Client: What is the target, and where does the antibody sit?

Consultant: It is a tetratricopeptide repeat protein from Erysipelothrix aquatica, possibly just one domain. The site spans helices and adjoining loops, mixing hydrophobic side chains with polar and charged ones.

Client: Here are the sequences, each chain numbered sequentially.

Target: MNHFETEISQTRQLLESRAYNQAHHFVSQLIVQNPYAAIPQNLLAVVLDAMGDSELALIHFRIAWILEPQSRVVNYNLSLLDSHFRTKKYALTPADCAVEHTLSSVRLEKHGNVSIIVPIHRSPSLFNR

Starting antibody Fv: VH: QVQLVQSGGGVVQPRRSLRLSCAASGFTFSKHFMHWVRQAPGKGLEWVAVILPNSNYKYYADSVKGRFTVSRDNSKNTLYLQMNSLRAEDTSVYYCARGSIKVEYGGLLSLYMDTWGQGTLVTVSS VL: QPVLTQPPSASGSPGQRVTISCSGSSSNIEYGFVNWYQQLPGTAPKLLIYSNNKRPSGVPDRFSGSKSGTSASLAISGLQSEDEAVYYCAAADFTGPLRWVFGGGTKLTVL

How do they meet?

Consultant: I label antibody residues VH or VL and leave target residues unprefixed. CDR-H3 reaches Pro35, Tyr36, Gln41, His60 and Ile63, CDR-H2 lies around Pro69, and VL touches Glu55, Ile59, Ile63 and Ile66. All structures and outcomes here are model predictions, so experiments might disagree.

Client: Call the best design so far the template. What happens in the first round, with VH Tyr57Met and VH Gly107Leu?

Consultant: The pair is predicted to be very harmful. In the template, VH Tyr57 in CDR-H2 rests against Glu68, Pro69 and Gln70, while the backbone of VH Gly107 in CDR-H3 hydrogen-bonds to Gln41. The variant cannot be placed reliably. Leucine may crowd a spot where glycine lets the backbone approach, but neither replacement is isolated.

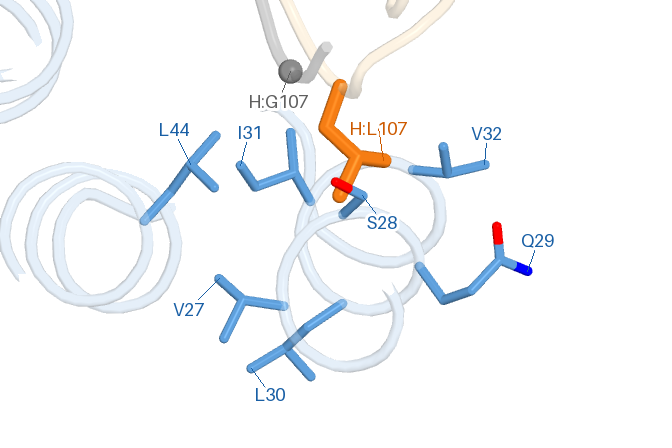
VH Gly107Leu near Ile31, Val32 and Leu44, with the old residue gray, the new one orange and target residues blue. In every panel, a dashed line is a polar contact in that particular model; the text goes by what most predictions agree on, which may be fewer bonds.

Client: What about VH Tyr57Lys with VH Ile101Val?

Consultant: This variant scores below the template. The pose shifts, lysine keeps only Pro69 among the tyrosine's partners, and the shorter VH Val101 in CDR-H3 loses isoleucine's contact with Tyr36. Either loss of packing could matter.

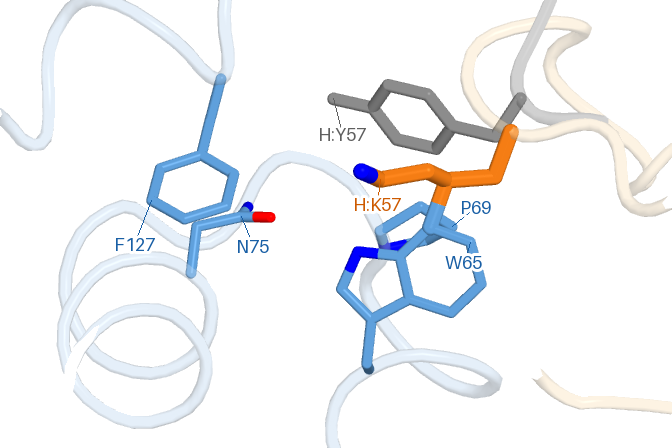
VH Tyr57Lys with the target's Trp65 and Pro69.

Client: And VH Leu108Gln, in CDR-H3?

Consultant: It is predicted to diminish binding. Glutamine lies against His60 as leucine does, but VH Val103 loses touch with Pro35. A nonpolar side chain may suit the histidine ring better than an amide, which is costly to remove from water.

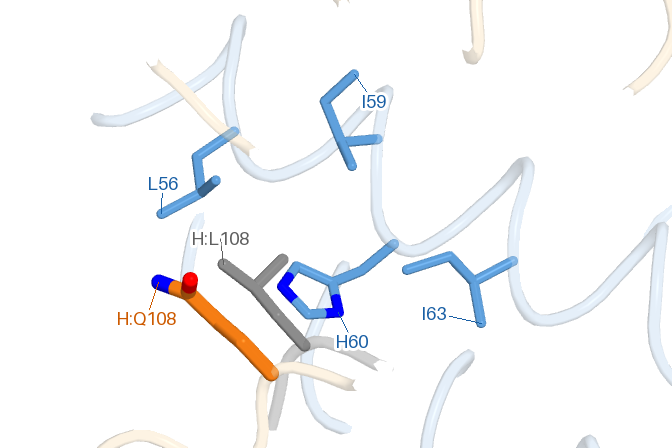
VH Leu108Gln beside Leu56, Ile59, His60 and Ile63.

Client: How does VL Gly96Ser, in CDR-L3, fare?

Consultant: It is computed to be favorable and enters the template. Glycine only grazes Trp65, and serine has no lasting target partner. Meanwhile, VH Tyr57 leaves Glu68, and VH Gly106 loses its backbone hydrogen bond to His60. These contacts don't explain the gain, though serine might restrain a flexible loop.

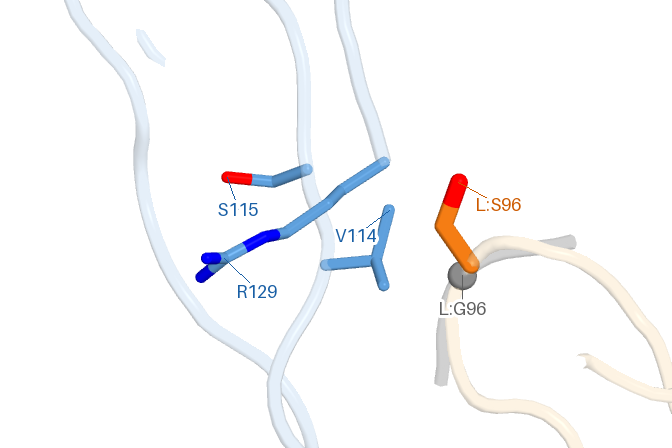
VL Gly96Ser with the target's Val114, Ser115 and Arg129.

Client: What does VH Val103Ile do in CDR-H3?

Consultant: It is predicted to boost binding, so it joins VL Ser96 in the template. Both side chains sit against Pro35 and Tyr36, although the pose moves. Isoleucine keeps valine's branching and adds a carbon, which may fit those rings more snugly.

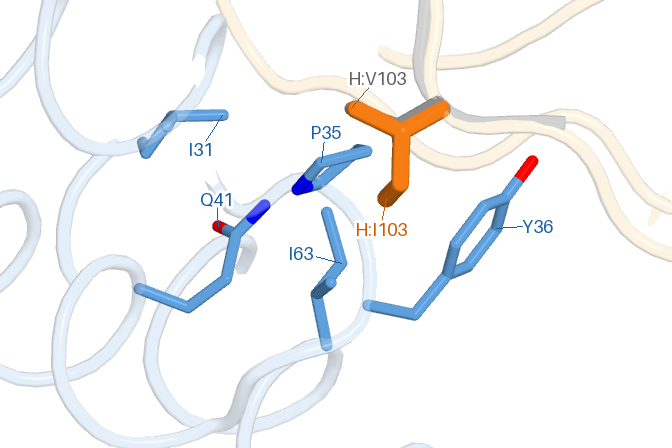
VH Val103Ile near Ile31, Pro35 and Tyr36.

Client: And VH Gly107Lys?

Consultant: By the model, that design is far less likely to bind. The template's glycine makes a backbone hydrogen bond to Gln41, whereas the variant has no dependable pose. Together with the earlier pair containing leucine here, this suggests little room for a large side chain, or a backbone shape that favors glycine.

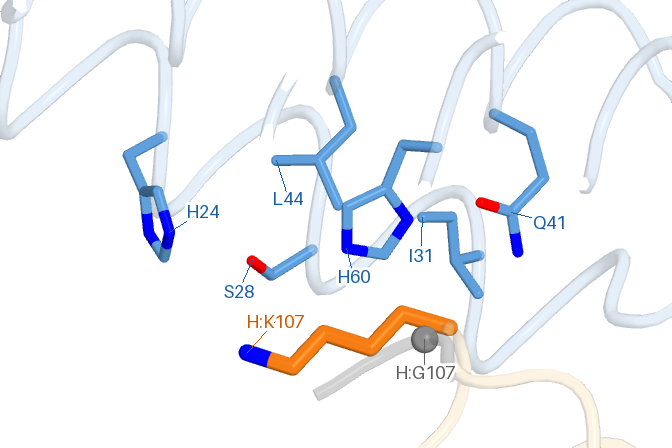
VH Gly107Lys among Ile31, Gln41, Leu44 and His60.

Client: What comes of VH Leu108Pro?

Consultant: It scores far below the template. Leucine leans on His60, but with proline the model finds no convincing complex. Proline restricts the backbone and lacks an amide hydrogen, so it may distort the loop right beside VH Gly107. Like glutamine, it also gives up leucine's long hydrophobic side chain.

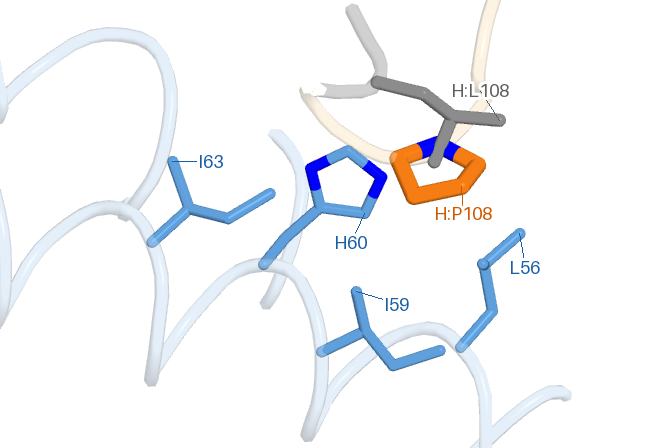
VH Leu108Pro with Ile59, His60 and Ile63.

Client: How about VH Tyr57Trp?

Consultant: The replacement is computed to be unfavorable. In the current template, tyrosine touches Trp65, Pro69 and Gln70, and tryptophan keeps the same partners, so the contacts leave the drop unexplained. The larger ring may fit less well, or the hydroxyl may be missed.

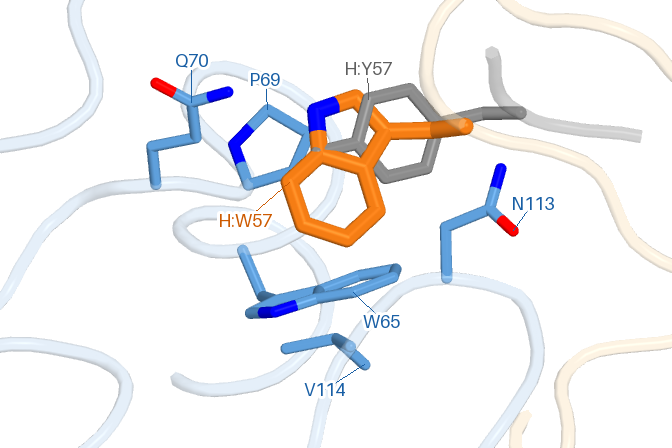
VH Tyr57Trp beside Trp65, Pro69 and Gln70.

Client: This round combines VH Leu52Met and VH Leu109Gly. What is the result?

Consultant: Together they are predicted to diminish binding sharply. In the template, VH Leu52 in CDR-H2 meets Trp65, and VH Leu109 in CDR-H3 covers Ile63 and Ile66. The variant's placement is too uncertain to assign contacts. Glycine would strip hydrophobic cover from that helix and loosen the loop, but the more flexible methionine could contribute too.

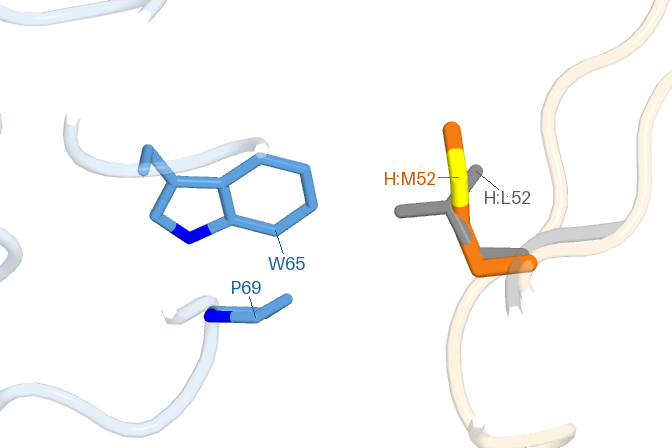
VH Leu52Met near Trp65 and Pro69.

Client: What if VH Tyr57Trp comes with VH Ile103Phe?

Consultant: That combination is computed to be strongly unfavorable. The antibody shifts, tryptophan retains only Pro69, and phenylalanine meets Ser28, Ile31 and Val32 instead of Pro35 and Tyr36. VH Gly107 gains a backbone hydrogen bond to His60, while VH Leu109 loses Ile66. Since tryptophan alone costs less, phenylalanine probably adds harm, perhaps by being too bulky for isoleucine's niche.

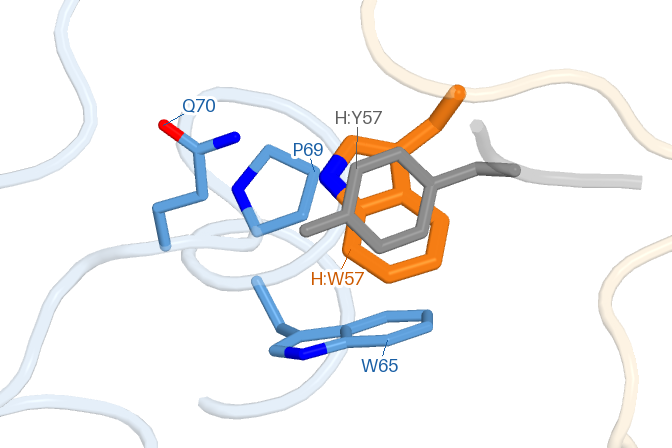
VH Tyr57Trp with the target's Trp65, Pro69 and Gln70.

Client: And VL Phe94Trp with VL Thr95Ser, both in CDR-L3?

Consultant: The pair is predicted to be helpful, and both enter the template. Phenylalanine touches Ile59, whereas tryptophan spreads across Ile59, Arg62, Ile63 and Ile66, keeping the backbone hydrogen bond to Arg62. Serine adds its own backbone bond to Arg62, which threonine only brushes.

Elsewhere, VH Tyr57 trades packing against Gln70 for a hydrogen bond, and the VH Ile103 backbone bonds to Tyr36. VH Tyr59 loses Trp65, and VH Ile101 eases off Tyr36. The broad indole plausibly covers the helix's hydrophobic face better, but the credit belongs to the pair.

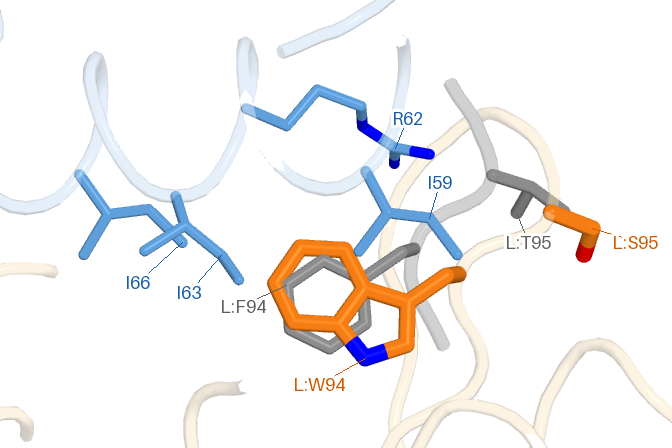
VL Phe94Trp and VL Thr95Ser with Ile59, Arg62, Ile63 and Ile66.

Client: What does VL Ser95Gly change?

Consultant: It is predicted to be harmless, scoring about level with the template, which keeps serine. Glycine makes the same hydrogen bond to Arg62. Because that bond uses the backbone, the serine side chain seems dispensable.

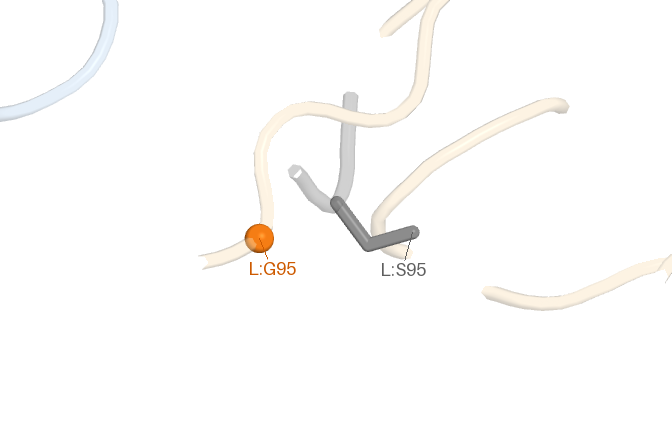
VL Ser95Gly, with no target residue near enough to draw.

Client: And VH Ile103Val?

Consultant: Going back to valine is predicted to be harmful. It preserves the contacts with Pro35 and Tyr36, including the backbone hydrogen bond, while VH Tyr59 picks up Trp65 and VL Leu98 picks up Ile66. Those additions don't explain a decline, but both directions of this swap favor isoleucine, possibly for its fuller fit.

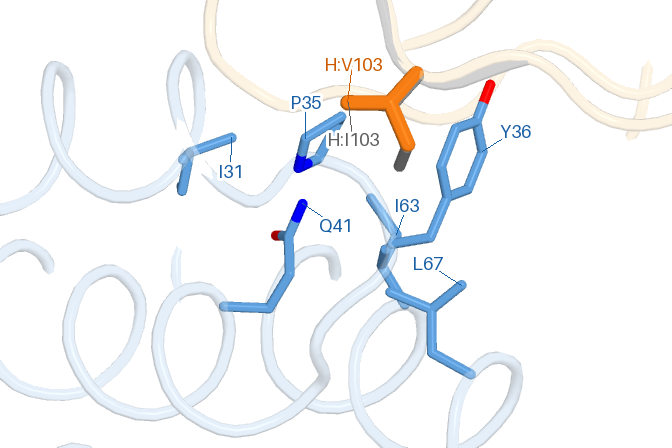
VH Ile103Val near Pro35, Tyr36 and Leu67.

Client: How does VH Ile101Trp turn out?

Consultant: It is computed to be roughly neutral, and the template stands. Isoleucine merely skims Tyr36 and Leu67, while tryptophan settles against both. VL Ser26 gains a hydrogen bond to Glu55, but VH Phe33 loses Ile66, so gains and losses may cancel.

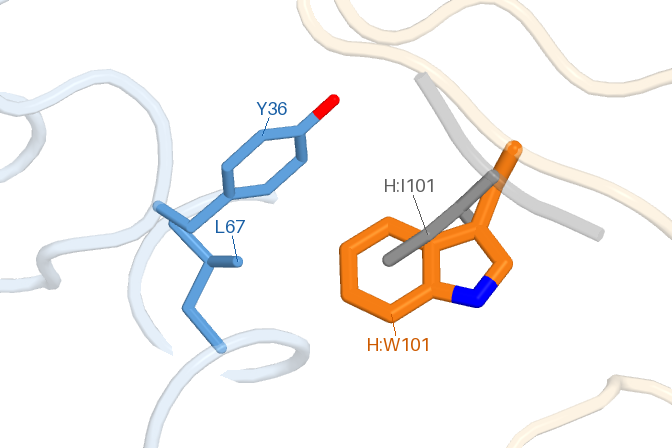
VH Ile101Trp beside Tyr36 and Leu67.

Client: Which design is best overall?

Consultant: The one carrying VH Val103Ile, VL Phe94Trp, VL Thr95Ser and VL Gly96Ser. It scores far above the start, with a confidently predicted interface.

Final design: VH: QVQLVQSGGGVVQPRRSLRLSCAASGFTFSKHFMHWVRQAPGKGLEWVAVILPNSNYKYYADSVKGRFTVSRDNSKNTLYLQMNSLRAEDTSVYYCARGSIKIEYGGLLSLYMDTWGQGTLVTVSS VL: QPVLTQPPSASGSPGQRVTISCSGSSSNIEYGFVNWYQQLPGTAPKLLIYSNNKRPSGVPDRFSGSKSGTSASLAISGLQSEDEAVYYCAAADWSSPLRWVFGGGTKLTVL

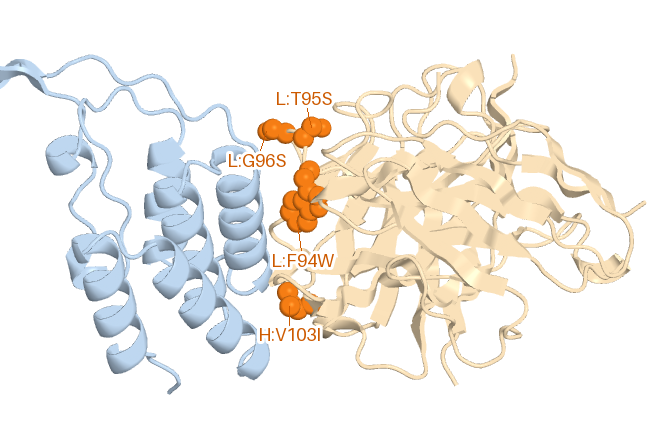
The whole final complex, with the target pale blue, the antibody pale orange and side chains that differ from the start as orange spheres.

Client: So what does this target want from a binder?

Consultant: The predictions favor hydrophobic cover along the helix from Ile59 to Ile66, supplied by aromatic VL Trp94, VL Tyr31 and VH Phe33 and by VH Leu52, VH Leu108 and VH Leu109. At the neighboring loops, they prefer isoleucine at VH 103 against Pro35 and Tyr36, and tyrosine at VH 57 against Pro69 and Gln70. Backbone hydrogen bonds tie VH Gly107 to Gln41, and VL Trp94 and VL Ser95 to Arg62. Serine is favored at VL 96 despite lacking a steady contact, while VL 95 tolerates glycine and VH 101 tolerates tryptophan.

They argue against large side chains at VH 107, glutamine or proline at VH 108, tryptophan at VH 57, and valine or probably phenylalanine at VH 103. Glycine at VH 109 and methionine or lysine at VH 57 also look risky, though that evidence comes only from paired replacements.